The target is the bacterial RNA polymerase delta factor, or possibly one domain of it. The site consists mostly of strands bearing aromatic and polar side chains, with neighbouring loops, and the binder is a nanobody.

Target sequence: MKYLLFINFNSGLMHNRGYKTLRDVIESIKQLIDDEGLNVKKEKLLNICELKKHLNSQDDYFGQLSNGTWFHIQPQDVFKVIK

Starting nanobody: QVQLQESGGGLVQAGGSLRLSCKASGITGIIDVVTWYRQAPGKERELVALILDSGNTETVDSVKGRFTISRDNVQNTVYLEMNNLKPEDTAVYYCNAADYEERKSYWGQGTQVTVSS

Backbone model:
């Protein structure tokens, strides 16, 4: 898997899952937004190009939904062991 | 700034035990999650276990029942207790601490675990 997605709910519950593509990560976040009863168009999600630029700087991406739920994307590349 | 130091790695025979430590210093905010990863030569880094600020823990199936993650808040240290070690557990083990409010995570430099048959 090339990406880990962490979801940290306000309840203190956390989910994590691996994905092969960043597109699949984004679709999972959109599904989360929908499942939480939020409006995808009102959430400030980066598009795939913006997100890829951020992750290529070797930093994880952290986002927070309007209901306080956090999501965290971590690249799992073989070449990213330690900076 | 947050700095992480792993320790406790080494050479151990199959069936043996080790306890890894991840000591944090320079904490100025809340660390929402501490995660242990491992990476064997030529393989992708893999998640092993995590502990949340709440104290909730999770371990991956491949180590469930053998590895336990815990935390000492007085010492600012997260532990990975590894029992019944197998040669396939051989890897460099890294800890990562994520601070969601700062939108940053921090890595230690890793500690080598070698399990001989």
């Amino acid at each position: 898997m090339k990406y880990l997605l962490f979801i940290n709910f306000n309840s203190g519950l956390m989910h994590n899952r691996g994905y092969k593509t960043l597109r699949d990560v984004i679709e999972s976040i959109k599904q989360l937004i929908d499942d939480e009863g939020l409006n995808v168009k009102k959430e400030k999600l980066l598009n795939i190009c913006e997100l890829k630029k951020h992750l290529n700087s070797q930093d994880d991406y952290f986002g927070q939904l309007s209901n306080g739920t956090w999501f965290h994307i971590q690249p799992q590349d073989v070449f990213k062991v330690i900076k | 700034q947050v700095q992480l130091q792993e320790s406790g790695g080494g050479l151990v025979q199959a069936g043996g035990s080790l306890r890894l430590s991840c000591k944090a210093s320079g904490i100025t905010g809340i660390i929402d999650v501490v995660t242990w990863y491992r990476q064997a030569p030529g393989k992708e880094r893999e998640l092993v276990a995590l502990i949340l600020d709440s104290g909730n823990t999770e371990t991956v199936d491949s180590v469930k029942g053998r590895f336990t993650i815990s935390r000492d808040n007085v010492q600012n240290t997260v532990y990975l207790e590894m029992n019944n070690l197998k040669p396939e557990d051989t890897a460099v083990y890294y800890c990562n601490a994520a601070d969601y409010e700062e939108r940053k995570s921090y890595w230690g430099q890793g500690t080598q675990v070698t399990v001989s048959s």

All structures and binding outcomes here are computed, and none has been checked by experiment. Numbering is sequential along each chain, with no antibody scheme.

At the start, the nanobody's CDR3 loop lies against target Phe62 and Trp70, its Val33, Leu50 and Leu52 gather around target Met14, and its framework meets target Gln74 and the loop beyond. Each step mutates the best design so far, called the parent sequence, and is compared with it.

Q: What does Ser105Lys do in CDR3?

A: Computed binding goes down sharply. Ser105 hydrogen-bonds to target Asp60, and although lysine could in principle pair with that acid, the variant cannot be placed reliably. The long side chain may not fit where serine does.

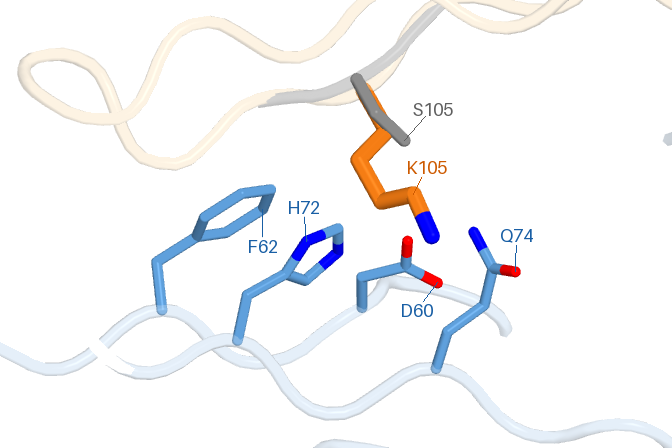
Ser105Lys is overlaid on the parent pose near target Asp60 and Phe62, with the old side chain gray, the new one orange and target residues blue. The close-ups each come from a single predicted structure, whose polar contacts are dashed; the text counts only contacts that most of the models share.

Q: How does Glu58Asn + Tyr100Phe fare?

A: It brings a large predicted loss. In the parent sequence, CDR2's Glu58 hydrogen-bonds to target Asn16, while CDR3's Tyr100 rests against target Asn8, Phe62, Trp70 and His72. The variant has no dependable pose, and neither mutation can be singled out.

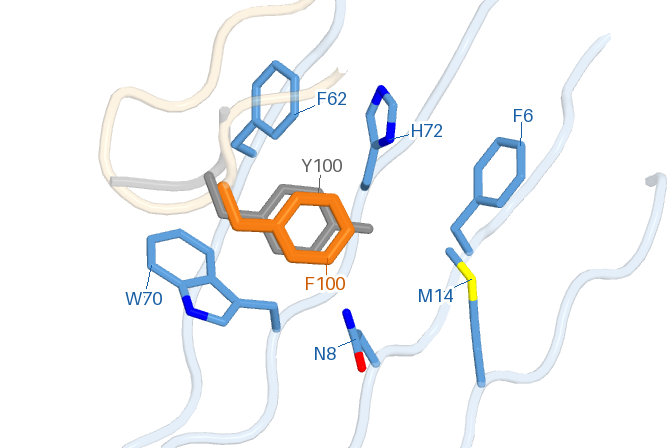
Tyr100Phe is overlaid on the parent pose among target Asn8, Phe62, Trp70 and His72.

Q: What about Thr28Ser in CDR1?

A: Computed binding is essentially unchanged, and the mutation is not kept. Neither side chain makes lasting contact with the target.

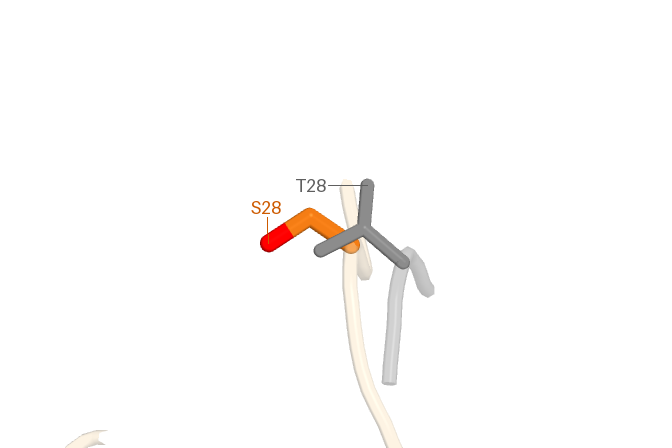
Thr28Ser is shown with no target residue close enough to draw.

Q: What happens with Asp32Tyr + Tyr100Ala?

A: The pair is predicted to weaken binding. Unlike Asp32, the new CDR1 tyrosine engages target Phe6, Met14, Trp70 and His72, hydrogen-bonding to the histidine. Ala100 keeps only target Trp70, however, and the nanobody shifts. A ring added in CDR1 apparently cannot replace the one removed from CDR3.

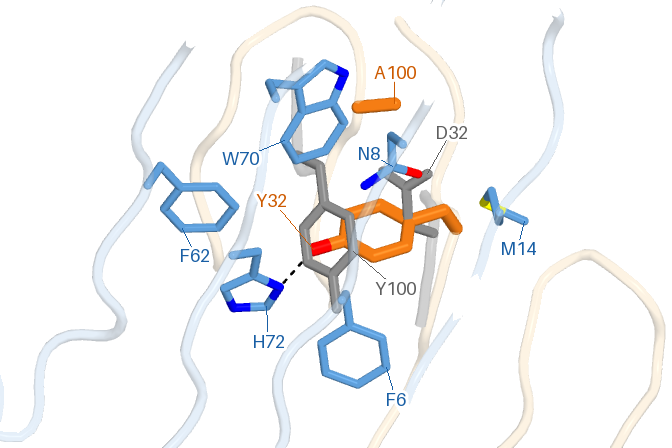
Asp32Tyr + Tyr100Ala appears near target Phe6, Trp70 and His72, with the parent overlaid on the new pose.

Q: Where does Leu52Asn + Glu58Asn + Tyr100Phe lead?

A: Computed binding goes down. Position 52 loses its hydrophobic contact with target Met14, and position 58 trades its bond to target Asn16 for one to the Gly12 backbone. The pose moves, leaving Phe100 against target Phe62, Gln64 and Trp70. Any of the mutations could contribute.

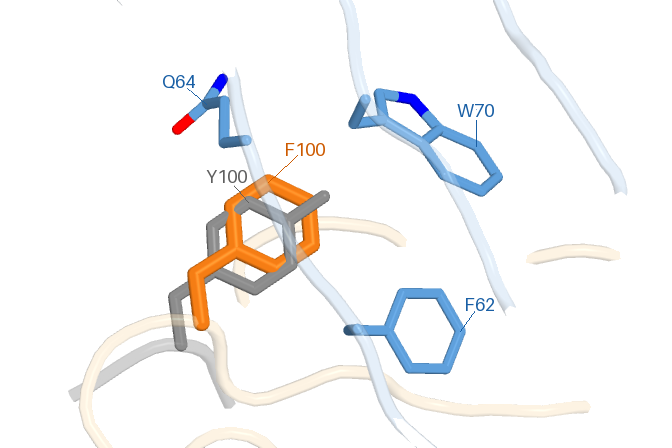
Tyr100Phe appears beside target Phe62, Gln64 and Trp70, with the parent overlaid on the new pose.

Q: And Leu52Arg alone, in CDR2?

A: The result is a predicted loss. Arginine keeps leucine's contact with target Met14 and adds a hydrogen bond to its backbone, but framework Leu47 comes away from target Leu4 and Phe6. That lost packing may outweigh the new bond.

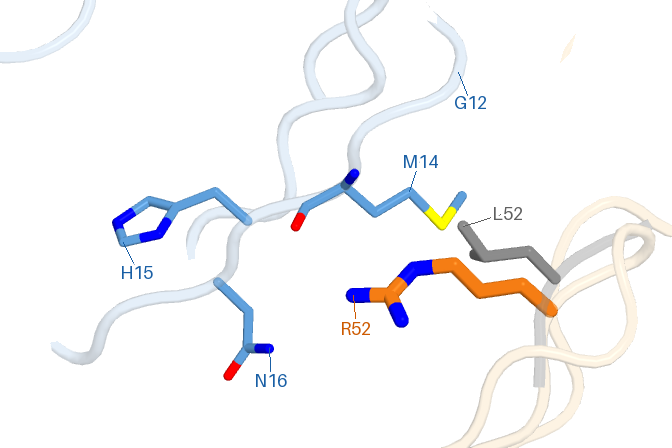
Leu52Arg is shown with target Gly12, Met14, His15 and Asn16.

Q: What comes of Val33Gln + Glu58Asn + Asp99Ile, one mutation in each CDR?

A: Computed binding goes up, and this becomes the parent sequence. Position 33 moves from target Met14 to Phe6, while position 58 gives up its bond to target Asn16 and leans on Met14. Nearby, binder Leu50, Leu52 and Asn56 gain contacts with target Phe6, Asn8 and Gly12, respectively. Position 99 has no stable contact before or after. CDR1 and CDR2 may sit better together, but the credit cannot be divided.

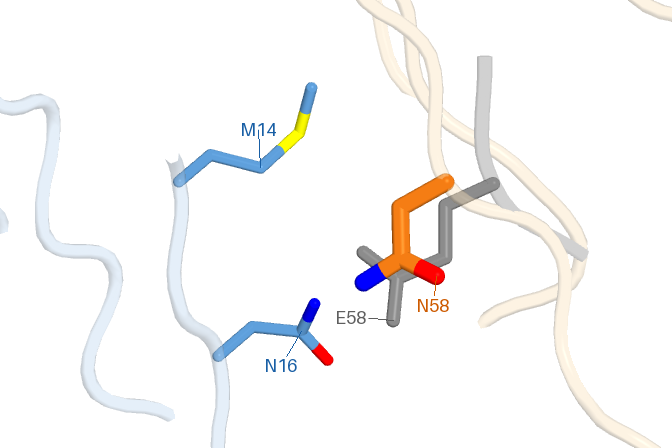
Glu58Asn is shown with target Met14 and Asn16.

Q: How does CDR3 respond to Tyr100Asp + Ser105Arg?

A: Predicted binding falls steeply. The mutations remove the ring against target Asn8, Phe62 and Trp70 and the hydroxyl bonded to target Asp60, and no trustworthy pose emerges. A charge beside aromatic rings and extra bulk at 105 are both plausible causes.

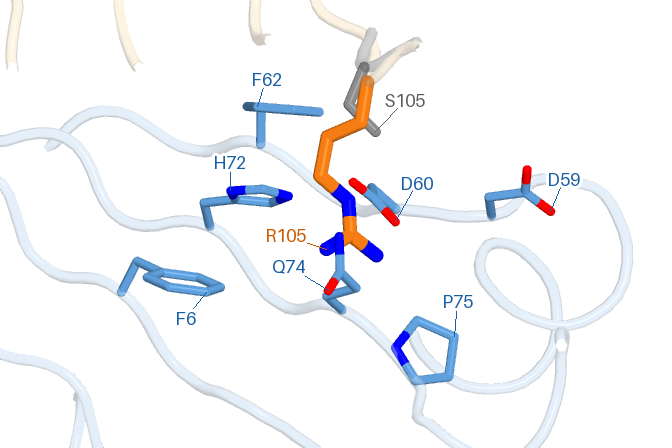
Ser105Arg is overlaid on the parent pose near target Asp59, Asp60 and Phe62.

Q: What is the effect of Leu50Gly in CDR2?

A: It is predicted to weaken binding. Leucine covers target Phe6 and Met14, whereas glycine only grazes Met14. A new bond from binder Ser54 to the target's Gly12 backbone seems too little to repay the missing hydrophobic side chain.

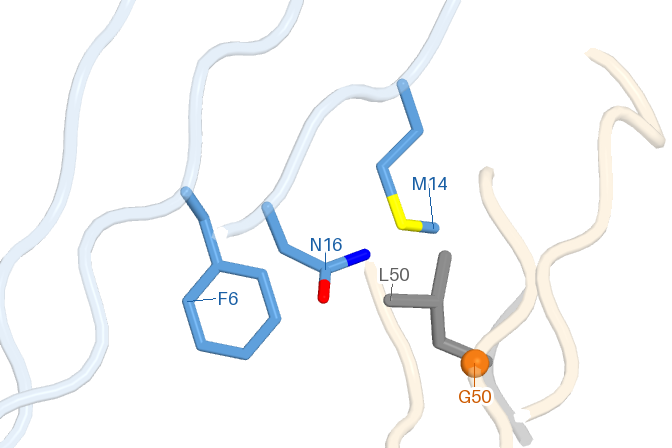
Leu50Gly is shown with target Phe6, Met14 and Asn16.

Q: What does Thr35Tyr do in CDR1?

A: Computed binding drops. Threonine has no persistent contact, while tyrosine lies against target Phe6 and His72 and hydrogen-bonds to the latter. Binder Asn96 also gains a bond to target Gln74. These added contacts do not explain the loss.

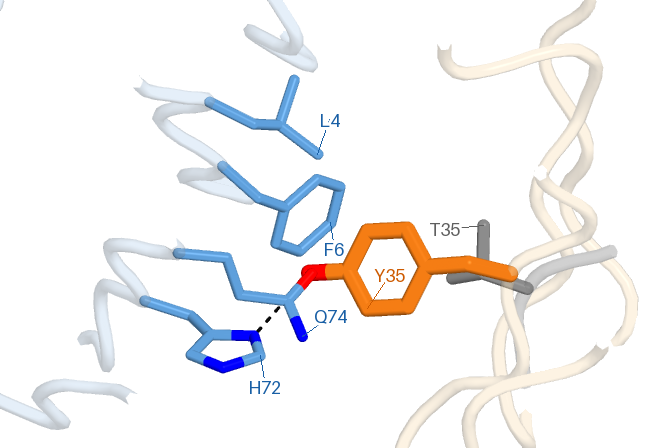
Thr35Tyr is shown with target Leu4, Phe6, His72 and Gln74.

Q: How does Tyr100Phe fare by itself?

A: It gives a predicted gain and is carried forward. The ring stays on target Phe62 and Trp70, though contact with target Asn8 lapses in this model. Shedding the hydroxyl may suit these nonpolar neighbours. The earlier losing steps with this mutation involved other changes and a different parent sequence, so context appears to matter.

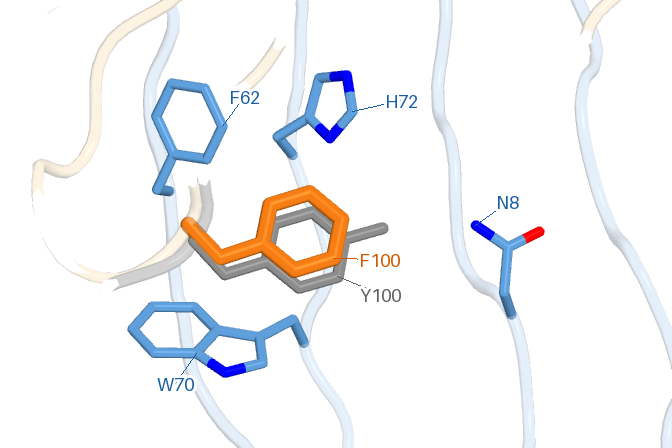
Tyr100Phe is shown with target Asn8, Phe62, Trp70 and His72.

Q: What about Gln33Met in CDR1?

A: A large predicted loss follows. In the current parent sequence, Gln33 touches target Phe6 and hydrogen-bonds to target Asn8. With methionine, the nanobody finds no convincing placement. The side chains are similar in size, which suggests that glutamine's amide matters.

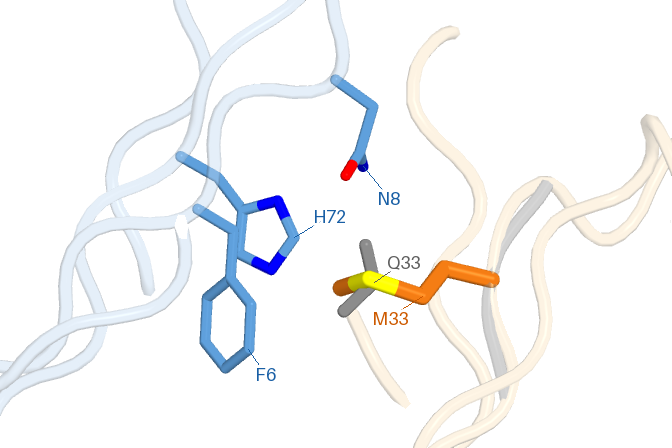
Gln33Met is overlaid on the parent pose near target Phe6, Asn8 and His72.

Q: What happens with Asn96Asp + Phe100Leu in CDR3?

A: Computed binding goes down. Asn96 only brushes target Gln74, while Asp96 puts a negative charge near target Asp60. Leu100 still meets target Phe62 and Trp70, but binder Arg103 loses its contact with that tryptophan. Charge repulsion, the missing ring or both could be responsible.

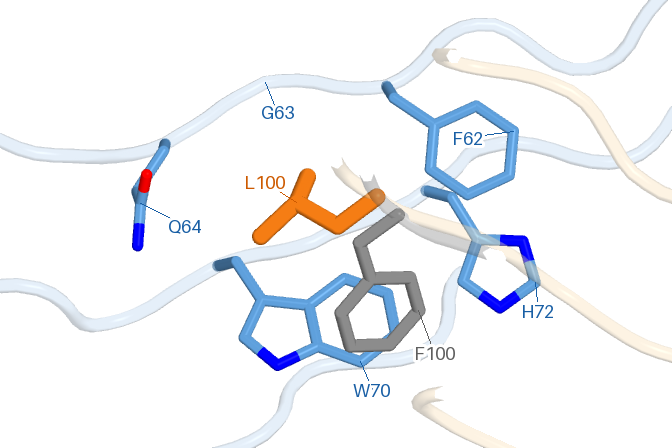
Phe100Leu is shown with target Phe62, Trp70 and His72.

Q: Where does Asp32Asn + Asn58Glu lead?

A: This pair is predicted to strengthen binding, and both mutations enter the parent sequence. Position 32 sheds a charge but still has no regular target contact. Asn58 by now hydrogen-bonds to target Asn16, as does the restored glutamate. Binder Ser105 gains contact with target Phe62, while binder Leu50 loses target Phe6. The contacts offer no clear explanation.

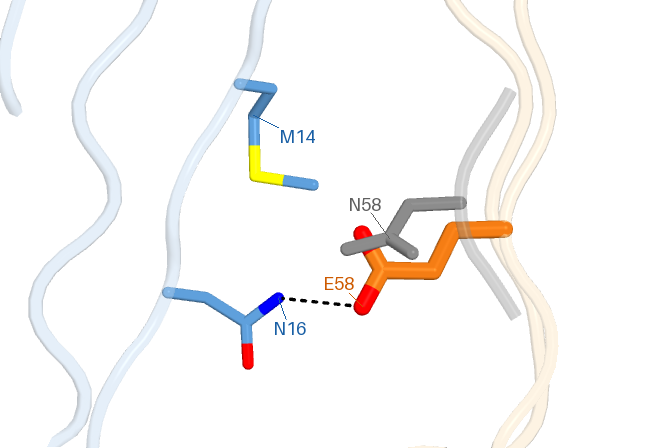
Asn58Glu is shown with target Met14 and Asn16.

Q: What comes of Leu52His + Lys104Glu?

A: Computed binding falls a long way. Leu52 only skims the target here, whereas histidine presses on target Asn8 and Met14 and bonds to the former. Position 104 reverses charge but remains at the fringe of target Phe62. The nanobody shifts and loses framework contacts with target Met1 and Phe79, which may cost more than histidine adds.

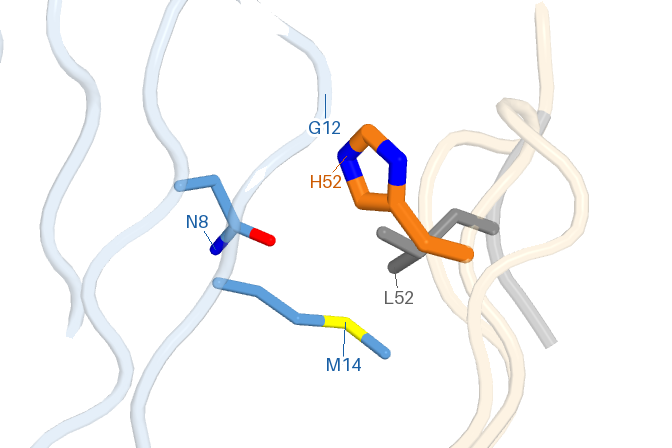
Leu52His is shown with target Asn8, Gly12 and Met14.

Q: What is the effect of Ser54Ala in CDR2?

A: Predicted binding holds about level, and the parent sequence stays. Serine's faint contact with target Gly12 disappears, suggesting that it contributes little. Elsewhere, binder Leu47 gains target Leu4, and binder Arg45 loses a backbone bond to target Gln76.

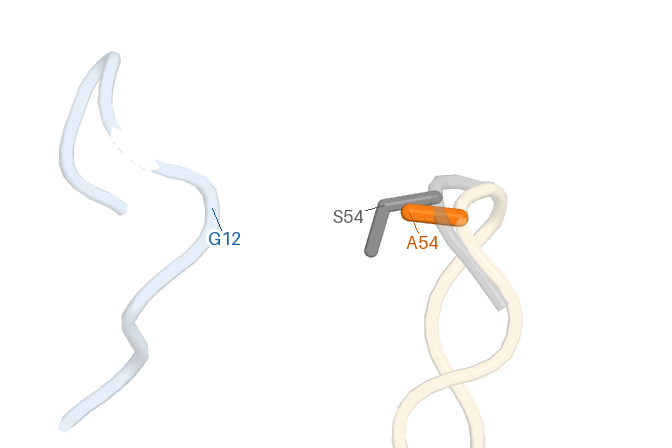
Ser54Ala is shown with target Gly12.

Q: How does Gln33Asn + Ala98Gln + Arg103Trp fare?

A: It is predicted to weaken binding greatly. The mutations shorten the amide reaching target Asn8, enlarge a small residue against target Phe62, and replace an arginine that bonds to that phenylalanine's backbone and lies along target Trp70. With no reliable pose, their effects cannot be separated.

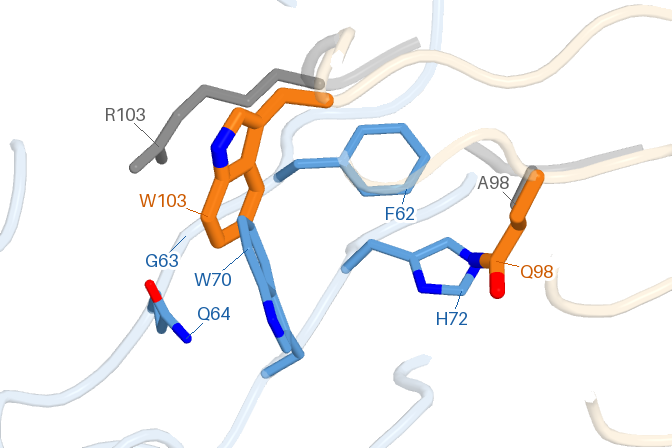
Ala98Gln + Arg103Trp is overlaid on the parent pose near target Phe62, Gln64 and Trp70.

The best design overall carries Asp32Asn + Val33Gln + Asp99Ile + Tyr100Phe, with position 58 back at glutamate. Its computed binding is far better than that of the start, and its interface is modelled with confidence.

Final nanobody: QVQLQESGGGLVQAGGSLRLSCKASGITGIINQVTWYRQAPGKERELVALILDSGNTETVDSVKGRFTISRDNVQNTVYLEMNNLKPEDTAVYYCNAAIFEERKSYWGQGTQVTVSS

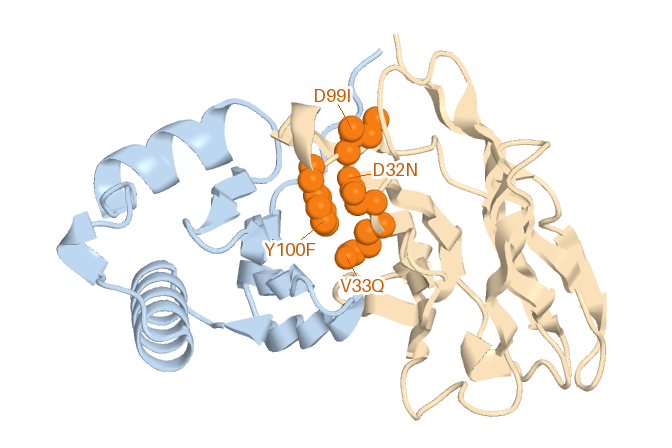
The final complex shows the target in pale blue and the binder in pale orange, with side chains that differ from the start as orange spheres.

The predictions favor an aromatic ring at binder position 100, preferably phenylalanine, against target Phe62 and Trp70. Around it, the best design keeps small Ala98, long Arg103 and a serine at 105 that bonds to target Asp60. Across the strands, they favor glutamine at 33 for target Phe6 and Asn8, and leucines at 50 and 52 near target Met14. Binder Asn56 and Glu58 add hydrogen bonds to target Gly12 and Asn16. Framework Tyr37, Arg45, Tyr94 and Trp107 hold the target's stretch from Gln74 to Phe79, though no step tests them.

The models disfavor methionine at 33, tyrosine at 35, glycine at 50, arginine at 52 and a long positive side chain at 105. Acids at 96 or 100 also look risky, although they appear only in combinations. An extra contact is no guarantee of a predicted gain, particularly when existing packing is lost along the way.